User: The target is a bacterial DUF3795 domain-containing protein, or possibly one domain of it, and the binder is a nanobody.

Target sequence: MAKNIACCGLDCDECLAYKATVSNSDELRKQTADQWSKMFNGNIEPETINCLGCKSEVLFSHCNVCEIRKCSLDKGLDNCGKCSQFSCETVEGVLQHAPEARVNLERIKNFQ

Starting nanobody sequence: QVQLQESGGGLVQAGGSLRLSCAASGRTAKLPAMGWFRQAPGKEREFVATVILKGDNEVYADFVKGRFTLSRDNAKNMVYLQMNSLKPEDTAVYYCGANTLYEVNEVRKIKYYWGQGTQVTVSS

The two are predicted to dock like this:
Amino acid sequence: MAKNIACCGLDCDECLAYKATVSNSDELRKQTADQWSKMFNGNIEPETINCLGCKSEVLFSHCNVCEIRKCSLDKGLDNCGKCSQFSCETVEGVLQHAPEARVNLERIKNFQ
Amino acid sequence: QVQLQESGGGLVQAGGSLRLSCAASGRTAKLPAMGWFRQAPGKEREFVATVILKGDNEVYADFVKGRFTLSRDNAKNMVYLQMNSLKPEDTAVYYCGANTLYEVNEVRKIKYYWGQGTQVTVSS
């Protein structure tokens, strides 16, 4: 059972940036930067691969502008599974590409 | 300018226990995370365990397999590592590490601080 769930339902324990940060692995930062640069057609530098979760101040730059995180935190919710409007168009932007995140949020919703 | 001081290392027989302590001092405004790393002779420093101080999440390396437990005392800026069921392969210098957040040209980065290490020796 996933216990470290981001606002959008992704499992932070499986996230490459989170893993790199908690283990302080520059090798994993380089691997993550290479993979994400190809995936997003960008030039991501390894030293920016830092994240300690949605509720922390240590965030990868994309997370700082994430609408899902902002909305969830503004409503005082741990994640979108606790939102009465689940699953809105905003979170569906992630869930369509991350079935494991949907499973995590639906589990949280059903236990409410 | 964070200083870290480890203590609690020593010699123990296989199957025994030790509790490591790490005291943080200096500029200790809410640190994002603190953790433990170890280095055996001739090997690179490796991750053991980290606690995320905001959110209270704990992460352990796979080799720990429930044998080690993190705890903390926020009032004293202390983090502890309870090590049980110790094995000879756990022999290493154990380092406390902490990170701080800083900003360069509006890009947030982290810097790590390290203690001097405490020796743990597990005899067979």

Where does the nanobody sit?

Advisor: The site combines target helix residues, including Y18, T21, V22, S23, E47 and T48, with loop residues such as N24, N50, L52, E57 and V58. The binder's CDR2 covers target Y18, V22 and L52, while its CDR3 reaches from T21 to V58. Numbering runs sequentially along each chain, without an antibody scheme. All structures and binding outcomes here are computed, and none has been measured. Each candidate is compared with the incumbent, the best design so far.

User: Could T50F/N57T in CDR2 cost the binder some of its grip?

Advisor: Yes, the predicted grip loosens sharply. Binder T50 rests against target V22 and hydrogen-bonds to its backbone, while binder N57 hydrogen-bonds to target Y18. The candidate cannot be placed reliably. Phenylalanine lacks the hydroxyl and threonine has less reach than asparagine, so either substitution could be responsible.

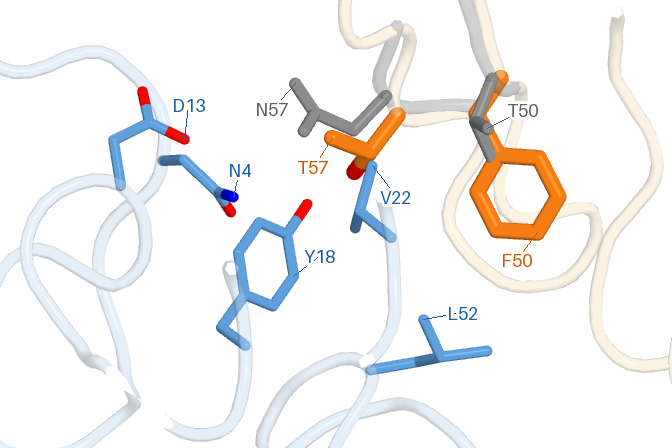
T50F/N57T near target D13, Y18 and V22, with old side chains gray, new ones orange and target residues blue. These views use one predicted model apiece and draw its polar contacts as dashes; the text goes by what most predictions agree on, which may be fewer bonds.

User: How does I52F, also in CDR2, affect recognition of the target?

Advisor: Predicted recognition suffers badly. Binder I52 nestles against target Y18 and L52, whereas the phenylalanine version has no dependable docking position. A rigid ring is probably too bulky for this hydrophobic spot.

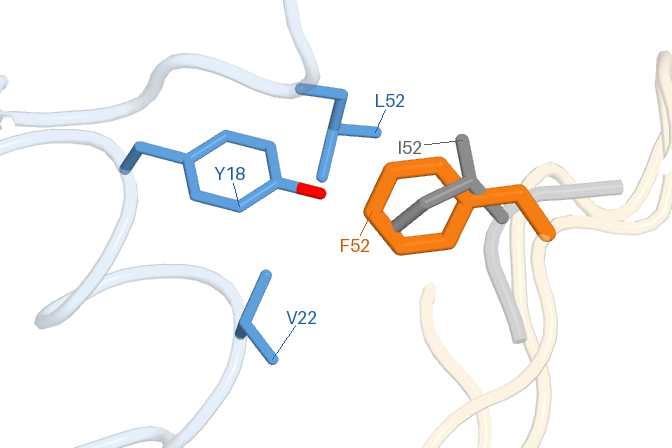
I52F beside target Y18, V22 and L52.

User: What consequence does R108K in CDR3 have for binding?

Advisor: Essentially none is predicted. Binder R108 hydrogen-bonds to the backbone of target E57, while lysine makes no lasting contact. That bond appears dispensable, though the incumbent keeps its arginine.

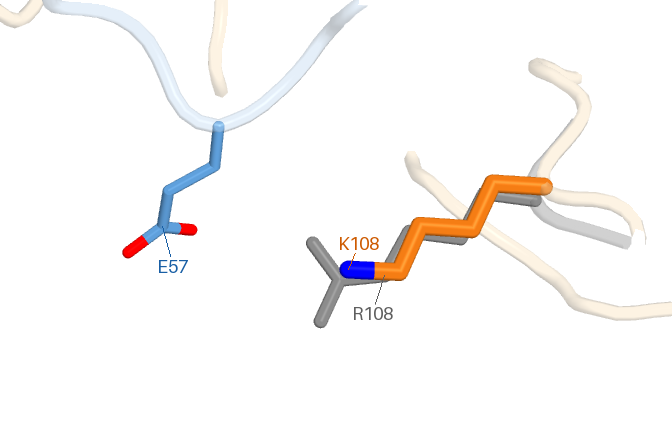
R108K beside target E57.

User: Is P32R in CDR1 worth synthesizing for tighter binding?

Advisor: No, it is predicted to bind worse. Arginine preserves the binder proline's contact with target V58 and adds a salt bridge to target E57. These contacts don't explain the loss, but they show that a new charge pair need not improve a design.

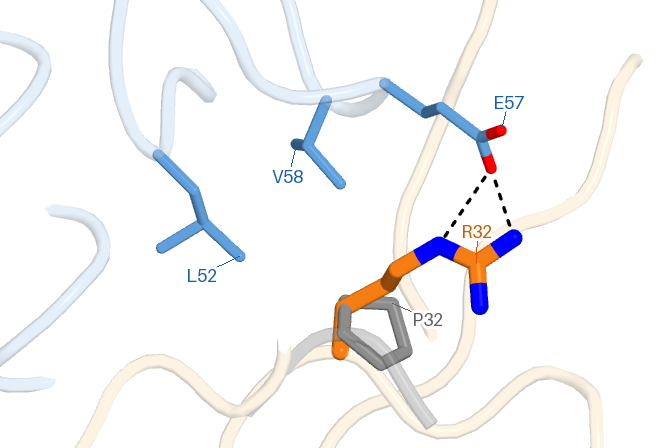
P32R near target L52, E57 and V58.

User: What is the net effect of I110L in CDR3?

Advisor: A net gain in predicted binding, making this the incumbent. Leucine lies against target N50 and V58 as isoleucine does, and binder Y112 gains a hydrogen bond to target R29. Moving the side chain's branch point outward may let the loop settle more comfortably.

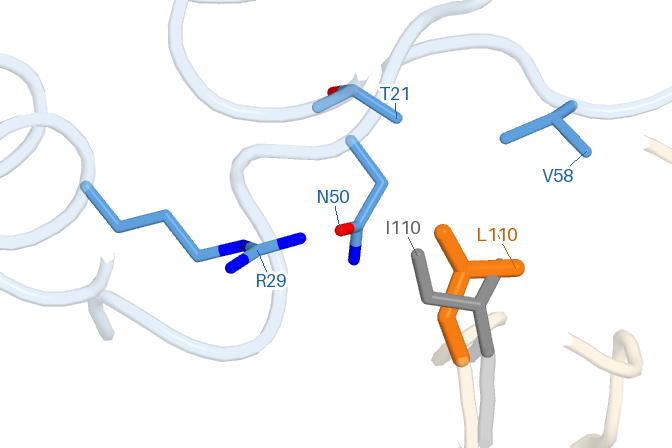
I110L with target T21, R29, N50 and V58.

User: Could I52V/K54I in CDR2 loosen the grip?

Advisor: No, the modelled grip tightens, and both substitutions join I110L in the incumbent. The smaller binder V52 keeps target L52 but lets go of Y18, which also loses contact with binder V59. Position 54 trades a salt bridge with target E57 for an isoleucine against target K55, whose long side chain offers nonpolar surface. Binder N57 now touches target N4 and hydrogen-bonds to D13. CDR2 seems to reseat, though neither substitution can be credited alone.

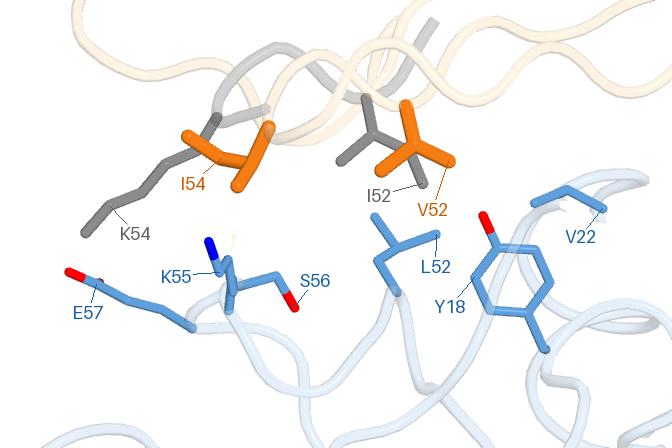
I52V/K54I near target Y18, L52, K55 and E57.

User: Can you help me understand what N57H does to recognition?

Advisor: Predicted recognition looks essentially the same. In the incumbent, binder N57 hydrogen-bonds to target K3, D13 and Y18 and touches N4. Histidine retains the D13 bond and leans on N4 and Y18, so ring contact may make up for the lost bonds. Asparagine stays.

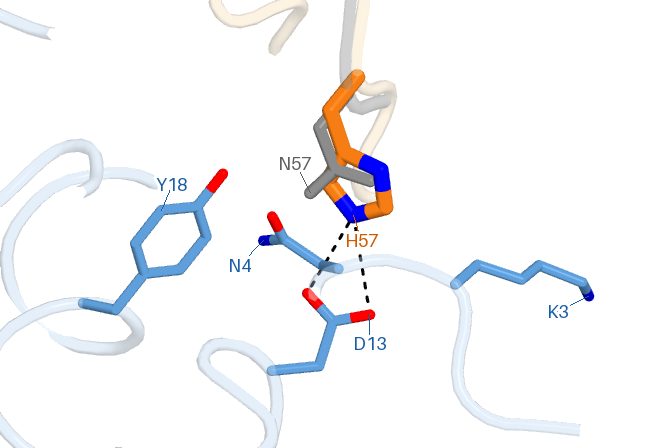
N57H among target K3, N4, D13 and Y18.

User: What follows from N57Y/L101I?

Advisor: Computed binding becomes weaker. Tyrosine touches target N4 but loses the bonds to K3, D13 and Y18, although binder V52 regains contact with Y18. In CDR3, I101 meets target E57 and V58 just as leucine does. The lost hydrogen bonds are the likelier cause, but the substitutions aren't separated.

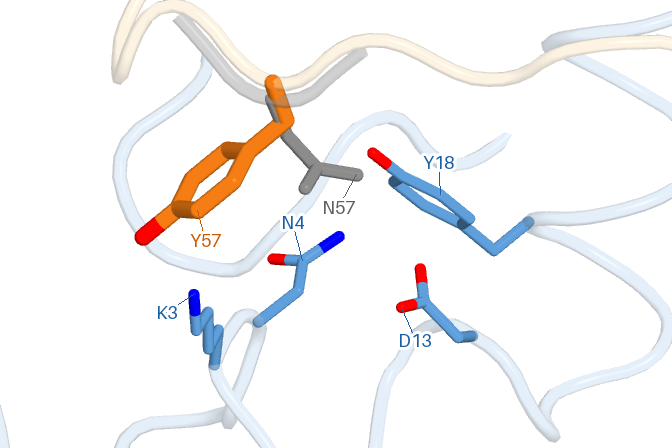
N57Y among target K3, N4, D13 and Y18.

User: Would N57P be worth making?

Advisor: No, weaker binding is expected. Proline only grazes target N4 and Y18, and its side chain cannot hydrogen-bond. A salt bridge from binder K30 to target E57 and a contact between binder I54 and target S56 don't compensate. Position 57 seems to need a polar group that fits this cluster.

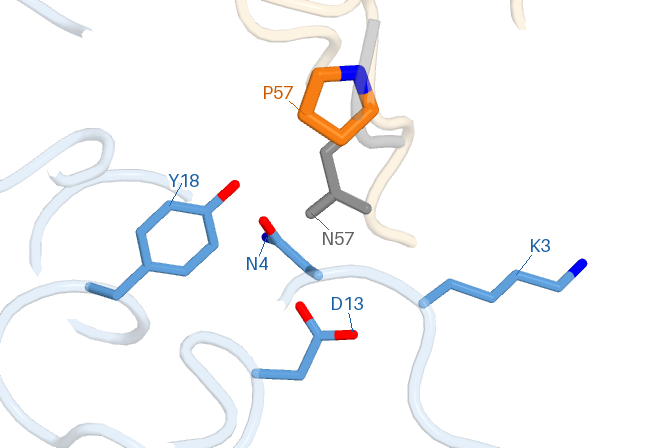
N57P among target K3, N4, D13 and Y18.

User: On balance, what does L110A do to the incumbent?

Advisor: It brings a net loss in predicted binding. Alanine still touches target N50 but falls short of V58, and binder Y112 loses its bond to target R29. Binder V52 picks up target Y18, yet leucine's nonpolar bulk evidently matters more.

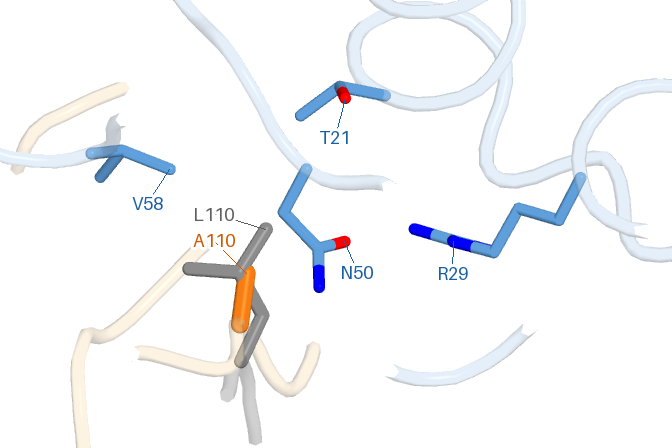
L110A with target T21, R29, N50 and V58.

User: Might V52G/L110S cost some grip?

Advisor: Yes, the predicted grip weakens greatly, and no trustworthy arrangement of the complex emerges. The pair removes the valine touching target L52 and the leucine touching target N50 and V58. Stripping hydrophobic contact from both loops is a plausible cause, with each one's share unknown.

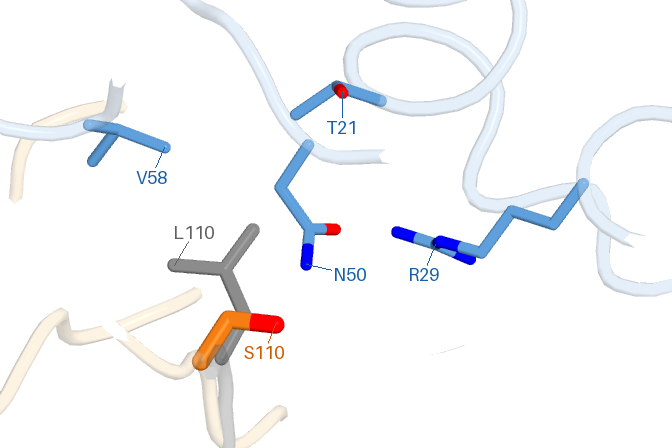
L110S, with the variant laid onto the earlier design's pose, near target N50 and V58.

User: How would P32E affect recognition?

Advisor: It looks about the same in the predictions. Glutamate touches target V58 as proline does, and binder I54 adds a contact with target S56. The proline ring appears unnecessary for meeting V58, but nothing is gained by replacing it.

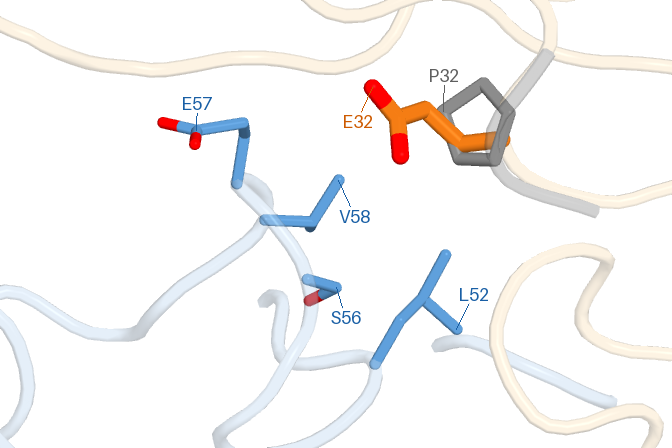
P32E near target L52, S56, E57 and V58.

User: And what consequence does P32D have?

Advisor: Predicted binding is effectively unchanged. The shorter acid also reaches target V58, and binder Y112 gains a hydrogen bond to target N24. Negative charge seems tolerated here, and the incumbent retains proline.

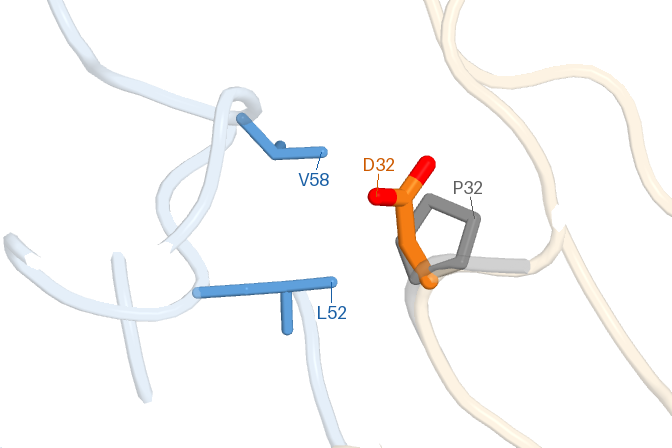
P32D beside target L52 and V58.

User: Is T50S/Y112R worth synthesizing?

Advisor: No, it is expected to bind far worse. Serine keeps the bond to target V22's backbone but, lacking threonine's methyl, loses the snug contact with that residue. Binder Y112 hydrogen-bonds to target R29 and the T21 backbone while resting on N24. Arginine gives up both bonds, instead bonding to N24 and forming a salt bridge with target D26, and it puts positive charge near R29. Repulsion and lost packing may both contribute.

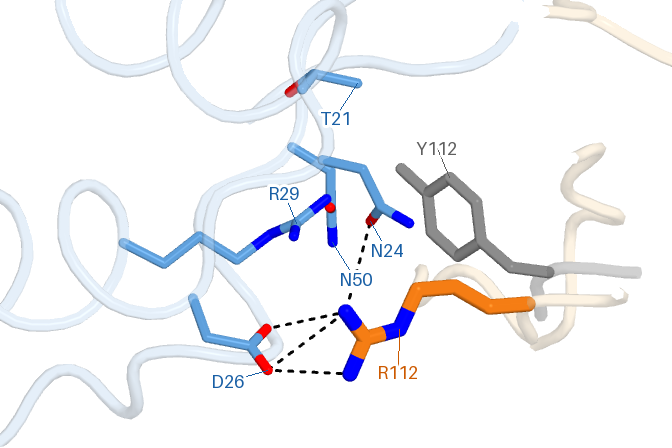
Y112R among target T21, N24, D26 and R29.

User: What is the net result of P32M?

Advisor: No net effect is predicted, so proline stays. Methionine touches target L52 as well as V58, and the backbone of binder E58 hydrogen-bonds to target K3. Extra nonpolar contact at position 32 apparently buys little.

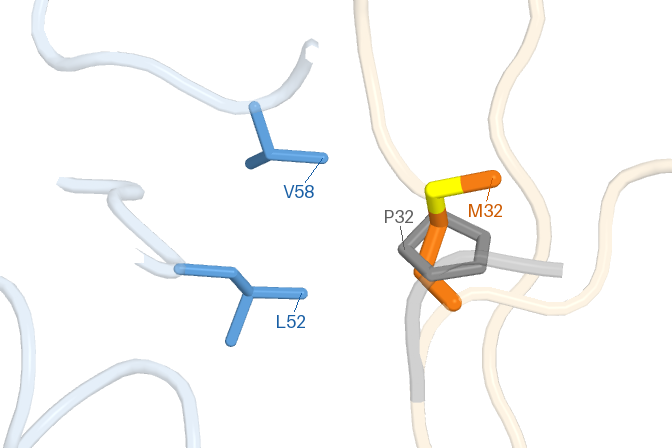
P32M beside target L52 and V58.

User: Could T50N/L110D weaken the hold on the target?

Advisor: Yes, by a large margin in the predictions. Asparagine preserves threonine's contacts with target V22. Aspartate touches target N50 and forms a salt bridge with R29, but abandons V58. Binder Y112 swaps its bond to R29 for one to target V22's backbone, and binder I54 touches target S56. Placing a charge in leucine's hydrophobic seat is the likelier problem, consistent with L110A, though T50N may contribute.

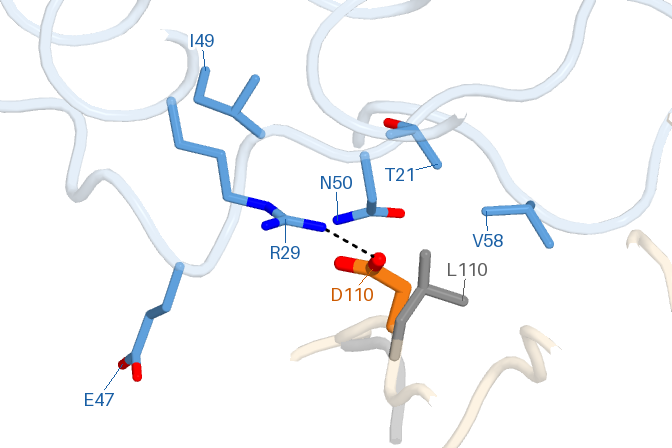
L110D near target R29, E47, N50 and V58.

User: What does G55N in CDR2 do to recognition?

Advisor: Predicted recognition improves, and this candidate becomes the incumbent. Binder G55 has no stable contact with the target, whereas asparagine hydrogen-bonds to target N4. Its amide probably extends the polar network around binder N57 without sacrificing a contact.

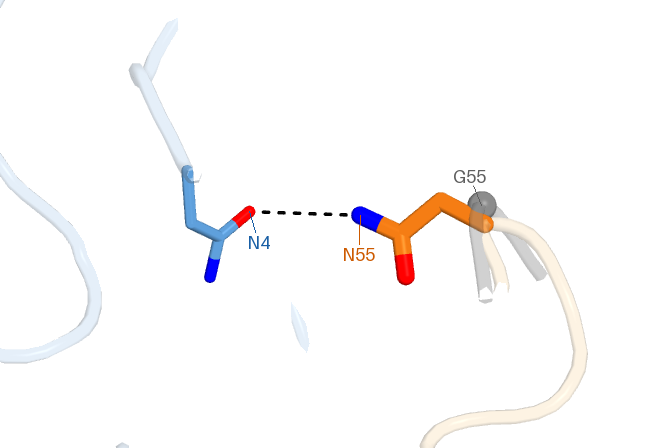
G55N beside target N4.

User: Which design is best overall?

Advisor: The one carrying I52V/K54I/G55N/I110L. It is predicted to bind far better than the start, with a confidently modelled interface.

Final sequence: QVQLQESGGGLVQAGGSLRLSCAASGRTAKLPAMGWFRQAPGKEREFVATVVLINDNEVYADFVKGRFTLSRDNAKNMVYLQMNSLKPEDTAVYYCGANTLYEVNEVRKLKYYWGQGTQVTVSS

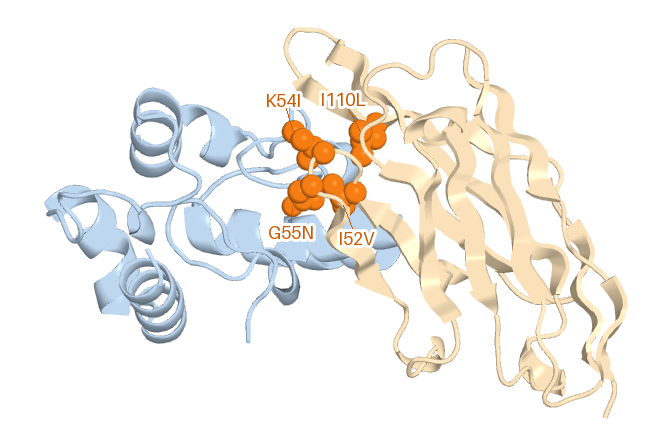
The whole final complex, with the target pale blue, the binder pale orange and side chains that differ from the start as orange spheres.

User: So what does this target want from a binder?

Advisor: The predictions favor well-fitted nonpolar side chains flanked by neutral hydrogen-bonding ones. In CDR3, they favor leucine at 110 against target N50 and V58, with Y112 bonding to target T21 and R29. In CDR2, they favor valine at 52 against target L52, paired with isoleucine at 54 against target K55. Asparagine suits 55, facing target N4, and asparagine or histidine suits 57, facing target D13 and Y18.

Binder T50 offers target V22 both a hydroxyl and a methyl. It looks worth keeping, although it and Y112 are only replaced in double substitutions. Framework F37 and F47 cover the target's V22 to N24 stretch but go untested. Binder position 108 accepts lysine, and 32 accepts either acid or methionine.

The predictions argue against phenylalanine at 52, proline at 57, arginine at 32 and a small side chain at 110. Less directly, they disfavor a polar or acidic residue at 110 and positive charge beside target R29. They give no reason to chase salt bridges at the expense of shape and nonpolar contact.